# Fitting a nanobody to a methionine loop on a putative pre-16S rRNA nuclease

A methionine sits in a surface loop of this putative pre-16S rRNA nuclease, with leucines close on either side. That greasy patch, bordered by charged and polar residues, is where our nanobody is modelled to land.

Target sequence: MLDGRIMGLDVGDKTIGVAVSDLMGLTAQGVKTIKRVGKKKDIEELKAIIKEKQVNKIVSGLPKNMNGTLGPQGEKVIKFCELVKAETGIDVEFWDERLSTVAAERSLLEADVSRQKRKKVIDMLAAVIILQGYLDFKINS

Starting nanobody: QLQLVESGGGLVQAGGSMRLSCAASRNIDDYYMGWHRQAPGKQRELVAKIGRERATYADSVKGRFTISRDNTKNTVYLQMNSLKVEDTAVYYCAALLYRDGEEYWGQGTQVTVSS

Co-folded model of the target and the binder:
């Protein structure tokens, strides 16, 4: 299943972590952390990355309460992503961070030398983990 | 750096076949190779990719397109059969270096499928 280049998002109150898949859809690579200044300006930054990388799909983390219900943070993320879809025309799929967090972290930690593309992504780690978990799930399903 | 040059595009009737070639300027043993396409007014999409041996395809082309590579000739091929009008696009050869994640693109070749 090939989707082209996919952008991963970790939408927070003060920052948005951004990762993109490589052009073969194998690994997540950190791009930047957007310092949020307003929804319109934030989306302009996303549009620039979308154009540069030729992104055709977006995957966003969706924070949930420990009991699995959607809290105020999750509702904010959904509303932001609805605006992203409206402004970019690109579908946004939500990825449950609880489904991939352990597997994605293990994949990043257990990568062999050929996985040296695990860059210094500390500032963007959540977005990379979300996107890598999504990519690993799609490859293995 | 790696240079990629596509050839073999052109005009073909629906139902026909066409083979694209991508010549690399140097050895491609350590690269994932692939083909993307971009139809007018649409975003670029990955059509097929091949690692050392395993090939993977987009659903829209599965069963009709075959990617292959000949590392002794530094060349990648895309055999396109049962072509449809919706396959009309510019086709780009792409390469990804396994270790460093360096990405390379060709300049593209036009494929036009007429009804």
């Amino acid at each position: 299943m090939l989707d082209g280049r996919i952008m991963g998002l970790d939408v927070g109150d003060k920052t948005i972590g951004v990762a993109v898949s490589d052009l073969m859809g194998l690994t997540a690579q950190g791009v930047k952390t957007i310092k949020r200044v307003g929804k319109k300006k934030d989306i302009e930054e996303l549009k620039a990355i979308i154009k540069e990388k030729q992104v055709n799909k977006i995957v966003s983390g969706l924070p949930k309460n420990m009991n699995g219900t959607l809290g105020p943070q999750g509702e904010k993320v959904i509303k932001f992503c609805e605006l992203v879809k409206a402004e970019t025309g690109i579908d946004v799929e939500f990825w449950d961070e609880r489904l991939s967090t352990v597997a994605a972290e293990r994949s990043l930690l257990e990568a062999d030398v050929s996985r040296q593309k695990r860059k210094k992504v500390i500032d963007m780690l959540a977005a990379v983990i979300i996107l890598q978990g999504y990519l690993d799930f799609k490859i293995n399903s | 750096q790696l240079q990629l040059v596509e050839s073999g595009g052109g005009l073909v009737q629906a139902g026909g076949s066409m083979r694209l070639s991508c010549a690399a300027s140097r050895n491609i043993d350590d690269y994932y190779m692939g083909w993307h396409r971009q139809a007018p007014g649409k975003q670029r999409e990955l059509v097929a990719k091949i690692g050392r041996e395993r090939a993977t395809y987009a659903d829209s082309v599965k069963g009709r397109f075959t990617i292959s590579r000949d590392n002794t000739k530094n060349t990648v091929y895309l055999q396109m059969n049962s072509l449809k009008v919706e396959d009309t696009a510019v086709y780009y050869c792409a390469a990804l270096l396994y270790r460093d994640g360096e990405e390379y693109w060709g300049q593209g070749t036009q494929v036009t499928v007429s009804s």

Every structure and binding change here comes from computation rather than measurement. Numbering runs sequentially along each chain, with no antibody scheme.

Initially, binder Y32, L46, K49 and L96 surround the methionine, target M24, while binder H36, A94, E103 and W105 meet target L23. Each variant makes substitutions in the baseline, the best nanobody so far, and replaces it only if predicted to bind better.

## M33F + G34M + G101Q + E103M

Is this variant worth synthesizing for tighter binding?

Prediction: No, it probably binds worse.

In the binder's CDR3, E103 forms a salt bridge with target R5 and a hydrogen bond to the backbone of target L23. Methionine can do neither. The other substitutions add bulk near target M24 and Q29, and with no reliable placement for the variant, blame cannot be assigned.

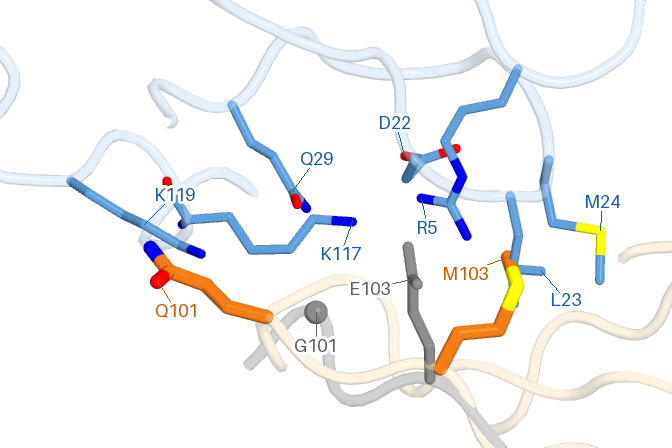
E103M and G101Q overlaid on the baseline pose near target R5, L23 and Q29, with old side chains gray, new ones orange and target residues blue. In every panel, a dashed line is a polar contact in that particular model; the text counts only contacts that most of the models share.

## Y32V + G34Y + T56F + Y104F

Suppose someone swapped these in. Would binding get an upgrade?

Prediction: No, a downgrade.

Y32 in the binder's CDR1 rests against target M24 and L26, and binder T56 meets target L2. Valine may fall short of the loop, while new rings at 34 and 56 may crowd the interface. The variant's own contacts are uncertain.

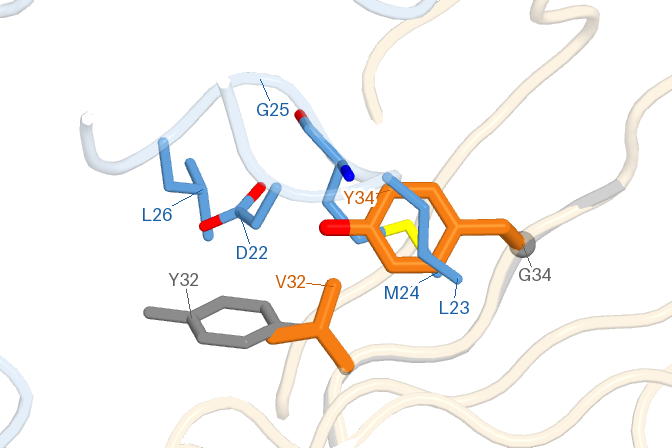
Y32V and G34Y overlaid on the baseline pose beside target L23, M24 and L26.

## Y32L + Y57N + R99T + G101D

Which way does affinity move?

Prediction: Downward.

Of these binder residues, only Y32 has substantial contacts, with target M24 and L26. Leucine stays hydrophobic but lacks the flat ring, which may matter. No dependable pose emerges to separate that effect from the others.

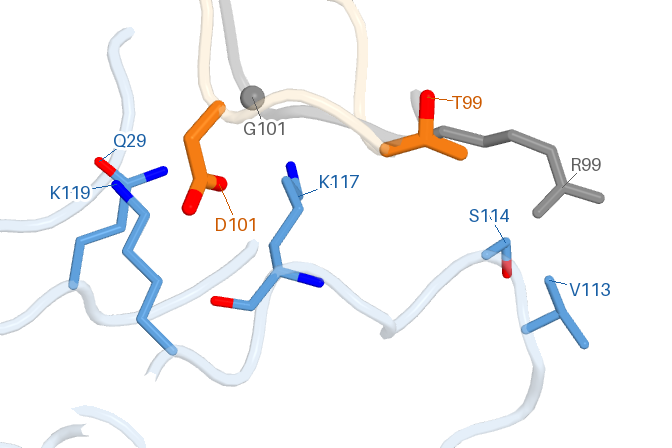
R99T and G101D overlaid on the baseline pose, with target Q29, K117 and K119.

## K49N + A95G

Real talk: is this pair bad news for binding?

Prediction: Yes, binding suffers.

K49 in the binder's CDR2 lies against target L2 and M24 and hydrogen-bonds to the M24 backbone. Asparagine is probably too short for both jobs, and glycine at 95 may loosen CDR3. The new arrangement is unresolved.

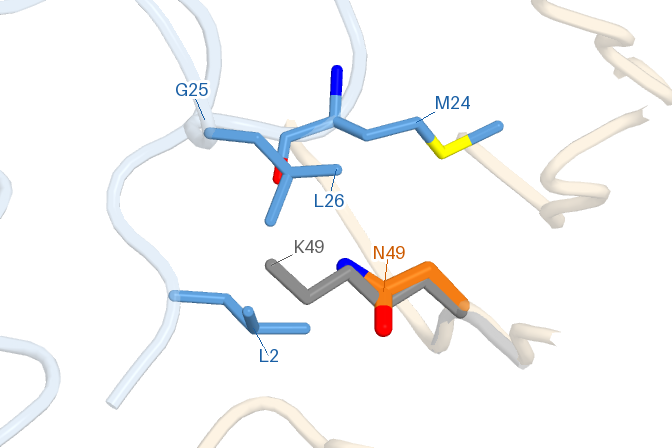
K49N overlaid on the baseline pose near target L2, M24 and L26.

## L97W + G101L

Would these be worth making for a tighter grip?

Prediction: No, the grip probably weakens.

Binder L97 has no stable target contact, and G101 only grazes target Q29, so lost contacts explain little. CDR3 may not accommodate the extra bulk, though the variant cannot be placed well enough to tell.

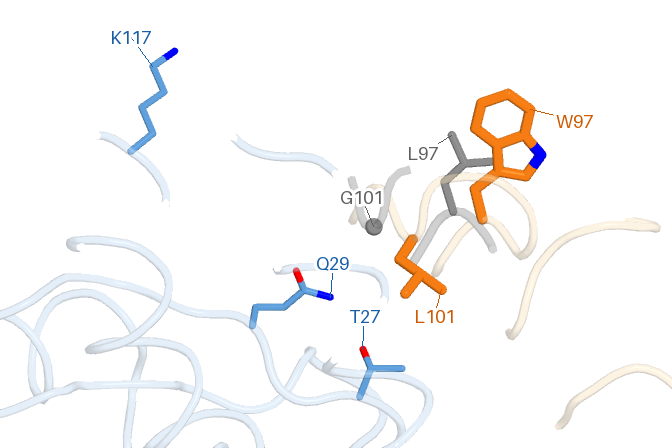
G101L and L97W with target T27, Q29 and K117.

## Y32T + M33G + Y57L + A58S

Would swapping in this set be an upgrade?

Prediction: No, binding takes a step down.

The binder gives up its Y32 ring against target M24 and L26, while the other positions had only glancing contacts. Smaller CDR1 side chains could leave the loop less covered, but no trustworthy pose confirms it.

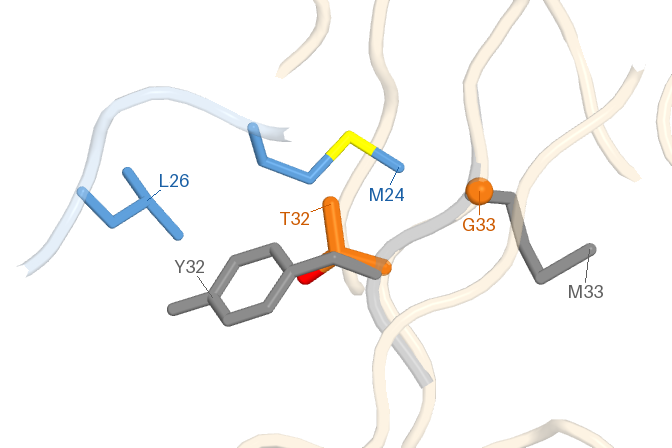
Y32T and M33G overlaid on the baseline pose beside target M24 and L26.

## L96D + G101A

Where does affinity go with these substitutions?

Prediction: It goes down.

Binder L96 sits against target D22 and M24. Aspartate would bring a negative charge next to another acid and a greasy side chain, a plausible mismatch. The variant's position is uncertain, however, and G101A may contribute.

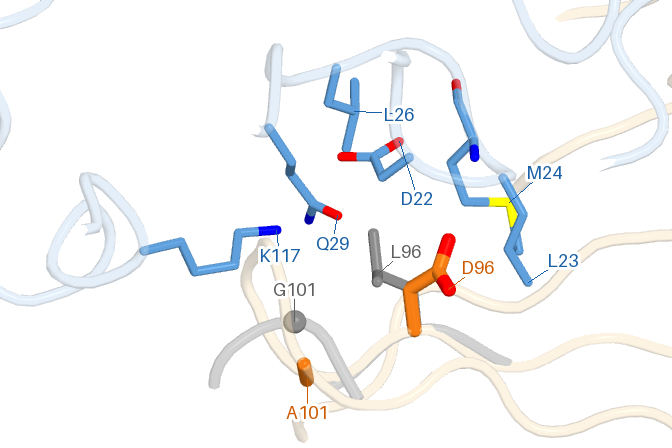
L96D and G101A overlaid on the baseline pose near target D22, M24 and Q29.

## K49F + E103M

Is this combination bad news for binding?

Prediction: Yes, binding weakens.

Both new side chains could cover hydrophobic surface, but neither can replace the hydrogen bonds from binder K49 and E103 to the target loop's backbone, or the salt bridge to target R5. Those losses are a possible cause, with no settled pose to check.

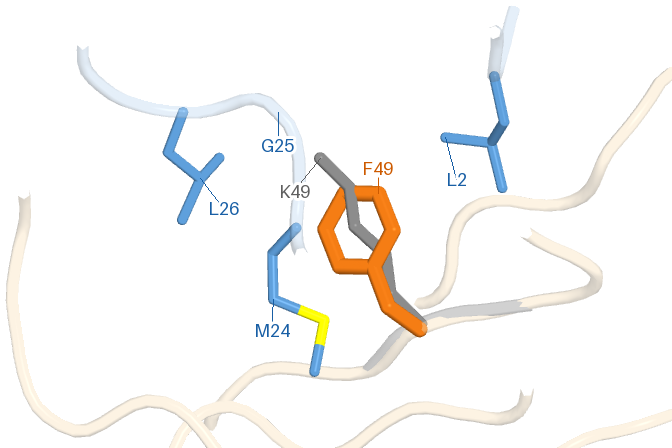
K49F overlaid on the baseline pose near target L2, M24 and L26.

## T56D + L97N

Is this pair worth synthesizing if the goal is tighter binding?

Prediction: Yes, likely worth it.

Binder T56 leaned on target L2, whereas D56 only brushes it. Position 97 makes no steady contact before or after, and binder R44 gains contact with target Q54. These contacts hardly explain the improvement, though polar side chains may suit positions facing water. Both substitutions enter the baseline.

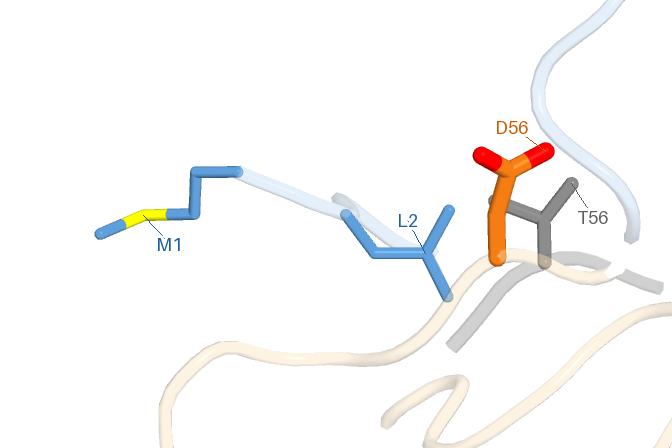
T56D beside target M1 and L2.

## Y32L + L96I

Suppose these went in. Would that upgrade binding?

Prediction: No, it is a large downgrade.

In this baseline, binder Y32 meets target L26, and L96 meets target D22 and M24. Both replacements are hydrophobic, yet the variant finds no convincing pose. Shape may matter at either position, since one loses a ring and the other branches closer to the backbone.

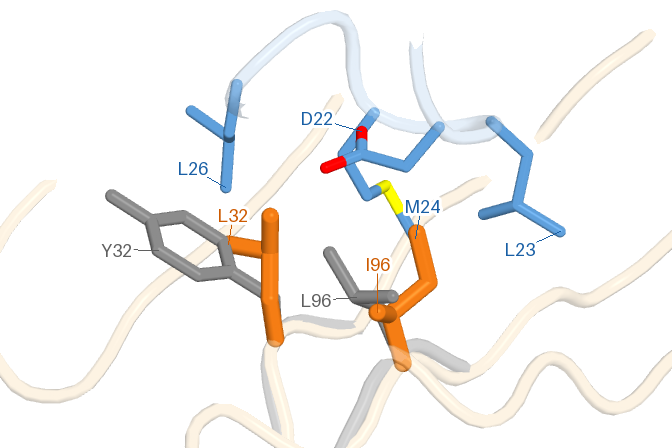
L96I and Y32L overlaid on the baseline pose near target D22, M24 and L26.

## Y32E + A94W

Which direction does affinity take here?

Prediction: Sharply downward.

Glutamate puts a charge where binder Y32 covered target L26, and tryptophan needs far more room than binder A94 occupies against target L23. Either could disrupt the fit, though the resulting geometry is unknown.

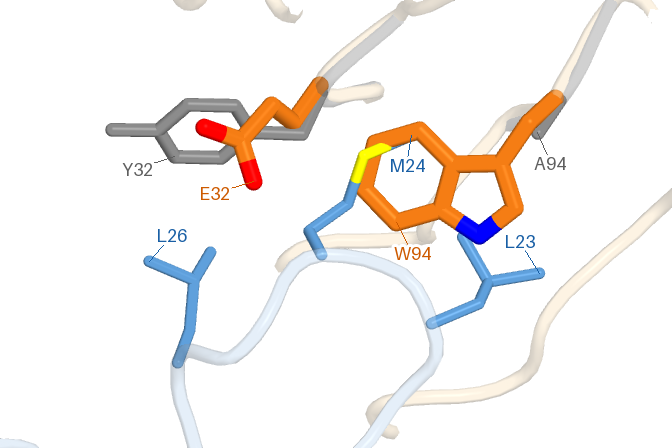
Y32E and A94W overlaid on the baseline pose beside target L23, M24 and L26.

## A58V + Y104M

Frankly, are these bad news for binding?

Prediction: Yes, binding suffers.

Binder positions 58 and 104 only skim target L2 and L23, respectively, before and after. The visible loss is next door, where binder D59 leaves target M1. Valine may nudge its neighbor, but its effect is not isolated.

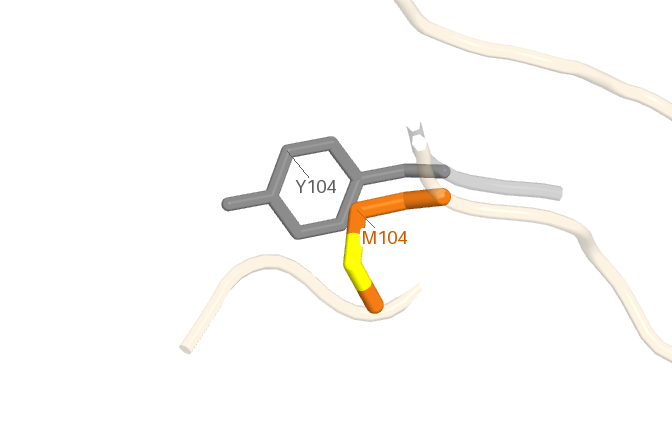
Y104M, with no target residue close enough to draw.

## G51V + R52N + Y98K + E103Y

Is this set worth making for tighter binding?

Prediction: Yes, it probably binds better.

Binder V51 reaches target L26, where glycine had no steady contact. Y103 trades the salt bridge to target R5 and the hydrogen bond to target L23 for a ring against L23 and M24. Positions 52 and 98 remain without stable contacts.

The pose shifts too: binder H36 leaves target L23, R44 leaves target Q54, and both hydrogen-bond to target D3. Better hydrophobic coverage may drive the gain, but the credit is shared, and the whole set joins the baseline.

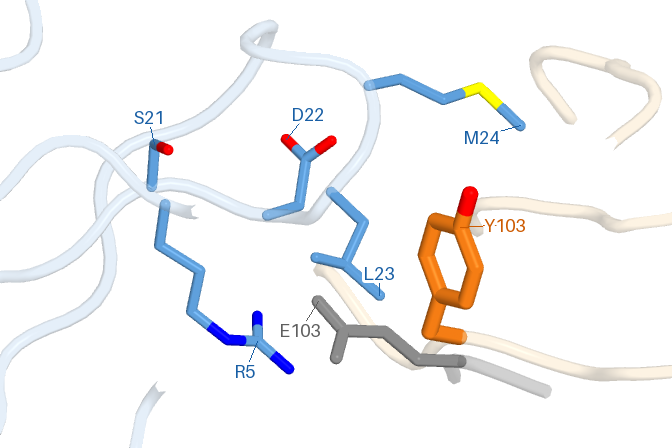
E103Y with target R5, L23 and M24.

## V51S + N52R + E53T + Y103E

Would swapping these in improve binding?

Prediction: No, it is a downgrade.

The pose shifts again, and binder E103 recovers its bonds to target R5 and L23. Meanwhile, S51 lets go of target L26 and the hydrogen bonds to target D3 disappear. The restored polar contacts apparently do not repay these losses.

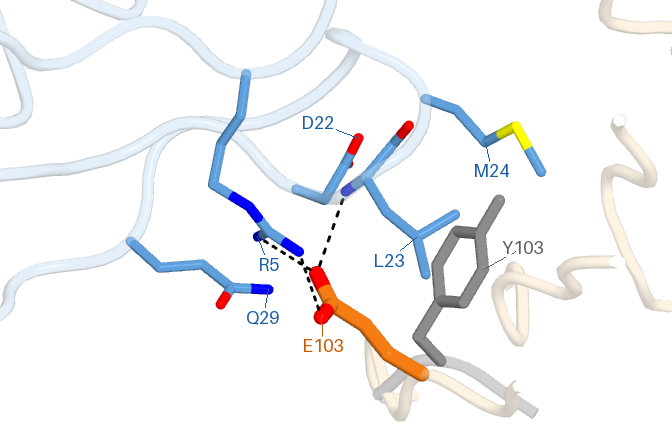
Y103E with target R5, L23 and M24.

## D30N + E53G + N97R + Y103M

How does affinity move with this set?

Prediction: Downward.

Binder M103 touches target L23 and M24 as tyrosine did, but binder K49 no longer nestles against M24. The other substituted positions stay off the target. A rigid ring may support the loop better than a flexible chain, although indirect effects from the rest remain possible.

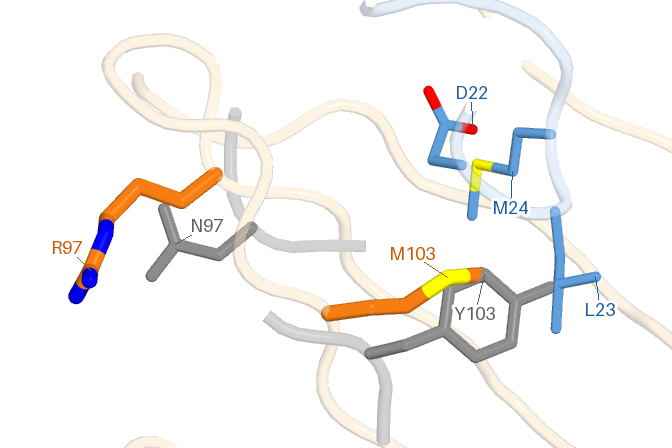
Y103M and N97R with target D22, L23 and M24.

## M33L + G34V + R54A + A94W

Real talk: does this variant spell trouble for binding?

Prediction: Yes, binding suffers badly.

Alanine cannot keep binder R54's hydrogen bond to the backbone of target I139. Binder positions 34 and 94 also grow beside target M24, suggesting crowding, though no reliable pose shows it. Both variants containing A94W fall steeply, but neither tests it alone.

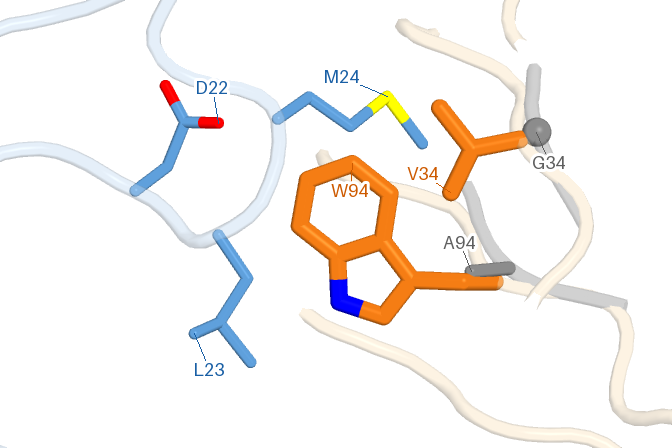
A94W and G34V overlaid on the baseline pose near target D22, L23 and M24.

## Y32F + V51T + A95E + L96F

Is this one worth synthesizing for higher affinity?

Prediction: No, it probably binds far worse.

Binder Y32, V51 and L96 all touch target L26. This set removes a hydroxyl from the first, makes the second more polar and enlarges the third, while E95 adds charge near target M24. With the placement uncertain, any of these could be responsible.

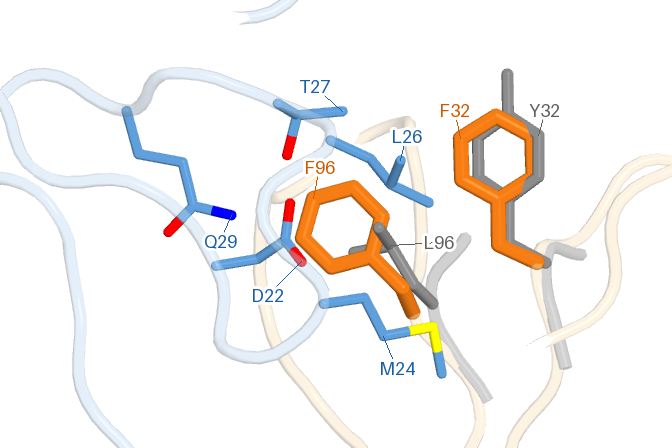
L96F and Y32F overlaid on the baseline pose near target D22, M24 and L26.

## L96V + D100T

Suppose someone made these swaps. Would they be an upgrade?

Prediction: Yes, an upgrade for binding.

Binder V96 keeps target D22 and M24 and exchanges L26 for T27. T100 makes a backbone hydrogen bond to target Q29, where aspartate had no lasting contact. Binder L46 and K49 pick up target M1, although H36 and R44 lose their bonds to target D3.

Together, a smaller side chain and one less charge may let CDR3 settle differently. Valine also branches near the backbone, so branching alone is unlikely to explain the earlier isoleucine variant. Both substitutions are kept.

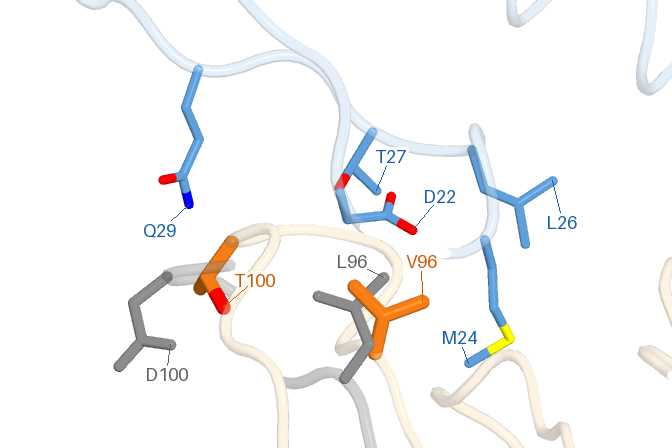
L96V and D100T with target D22, M24, T27 and Q29.

## G51V + R52N + T56D + L96V + L97N + Y98K + D100T + E103Y

These accumulated substitutions make the best design overall, predicted to bind far better than the start, with a confidently modelled interface.

Final nanobody: QLQLVESGGGLVQAGGSMRLSCAASRNIDDYYMGWHRQAPGKQRELVAKIVNERADYADSVKGRFTISRDNTKNTVYLQMNSLKVEDTAVYYCAAVNKRTGEYYWGQGTQVTVSS

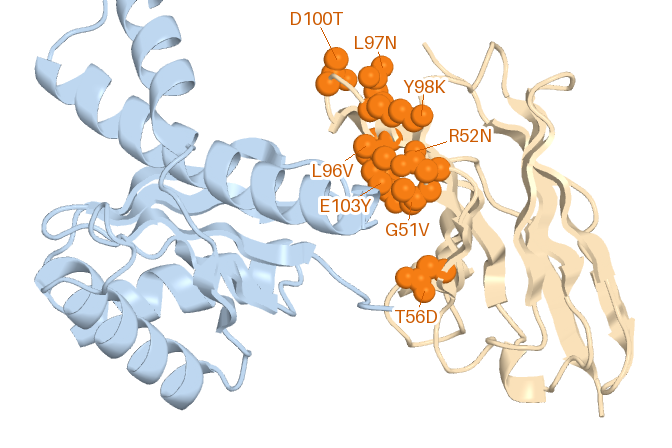
The final complex, with the target pale blue, the binder pale orange and side chains that differ from the start as orange spheres.

## What this target wants from a binder

The predictions favor a fitted hydrophobic cover for the target's loop. Aromatic binder residues Y103 and W105 meet target L23, while L46, V96 and Y103 surround target M24. Binder Y32 and the compact V51 cover target L26. Every variant replacing Y32 fares worse, though always alongside other substitutions.

They also favor hydrogen bonds around that patch: long, basic side chains at binder 49 and 54 to reach the target backbone at M24, I139 and S141, and a CDR3 backbone at 100 and 101 that meets target Q29. The salt bridge to target R5 appears dispensable. Binder E45 ends up near the like-charged target D3, a possible but untested weakness.

The predictions lean against bulk at binder positions 34 and 94, acids at 32, 95 and 96, and replacing K49 or G101. Each warning comes from combined substitutions, so it is a lead to test one position at a time.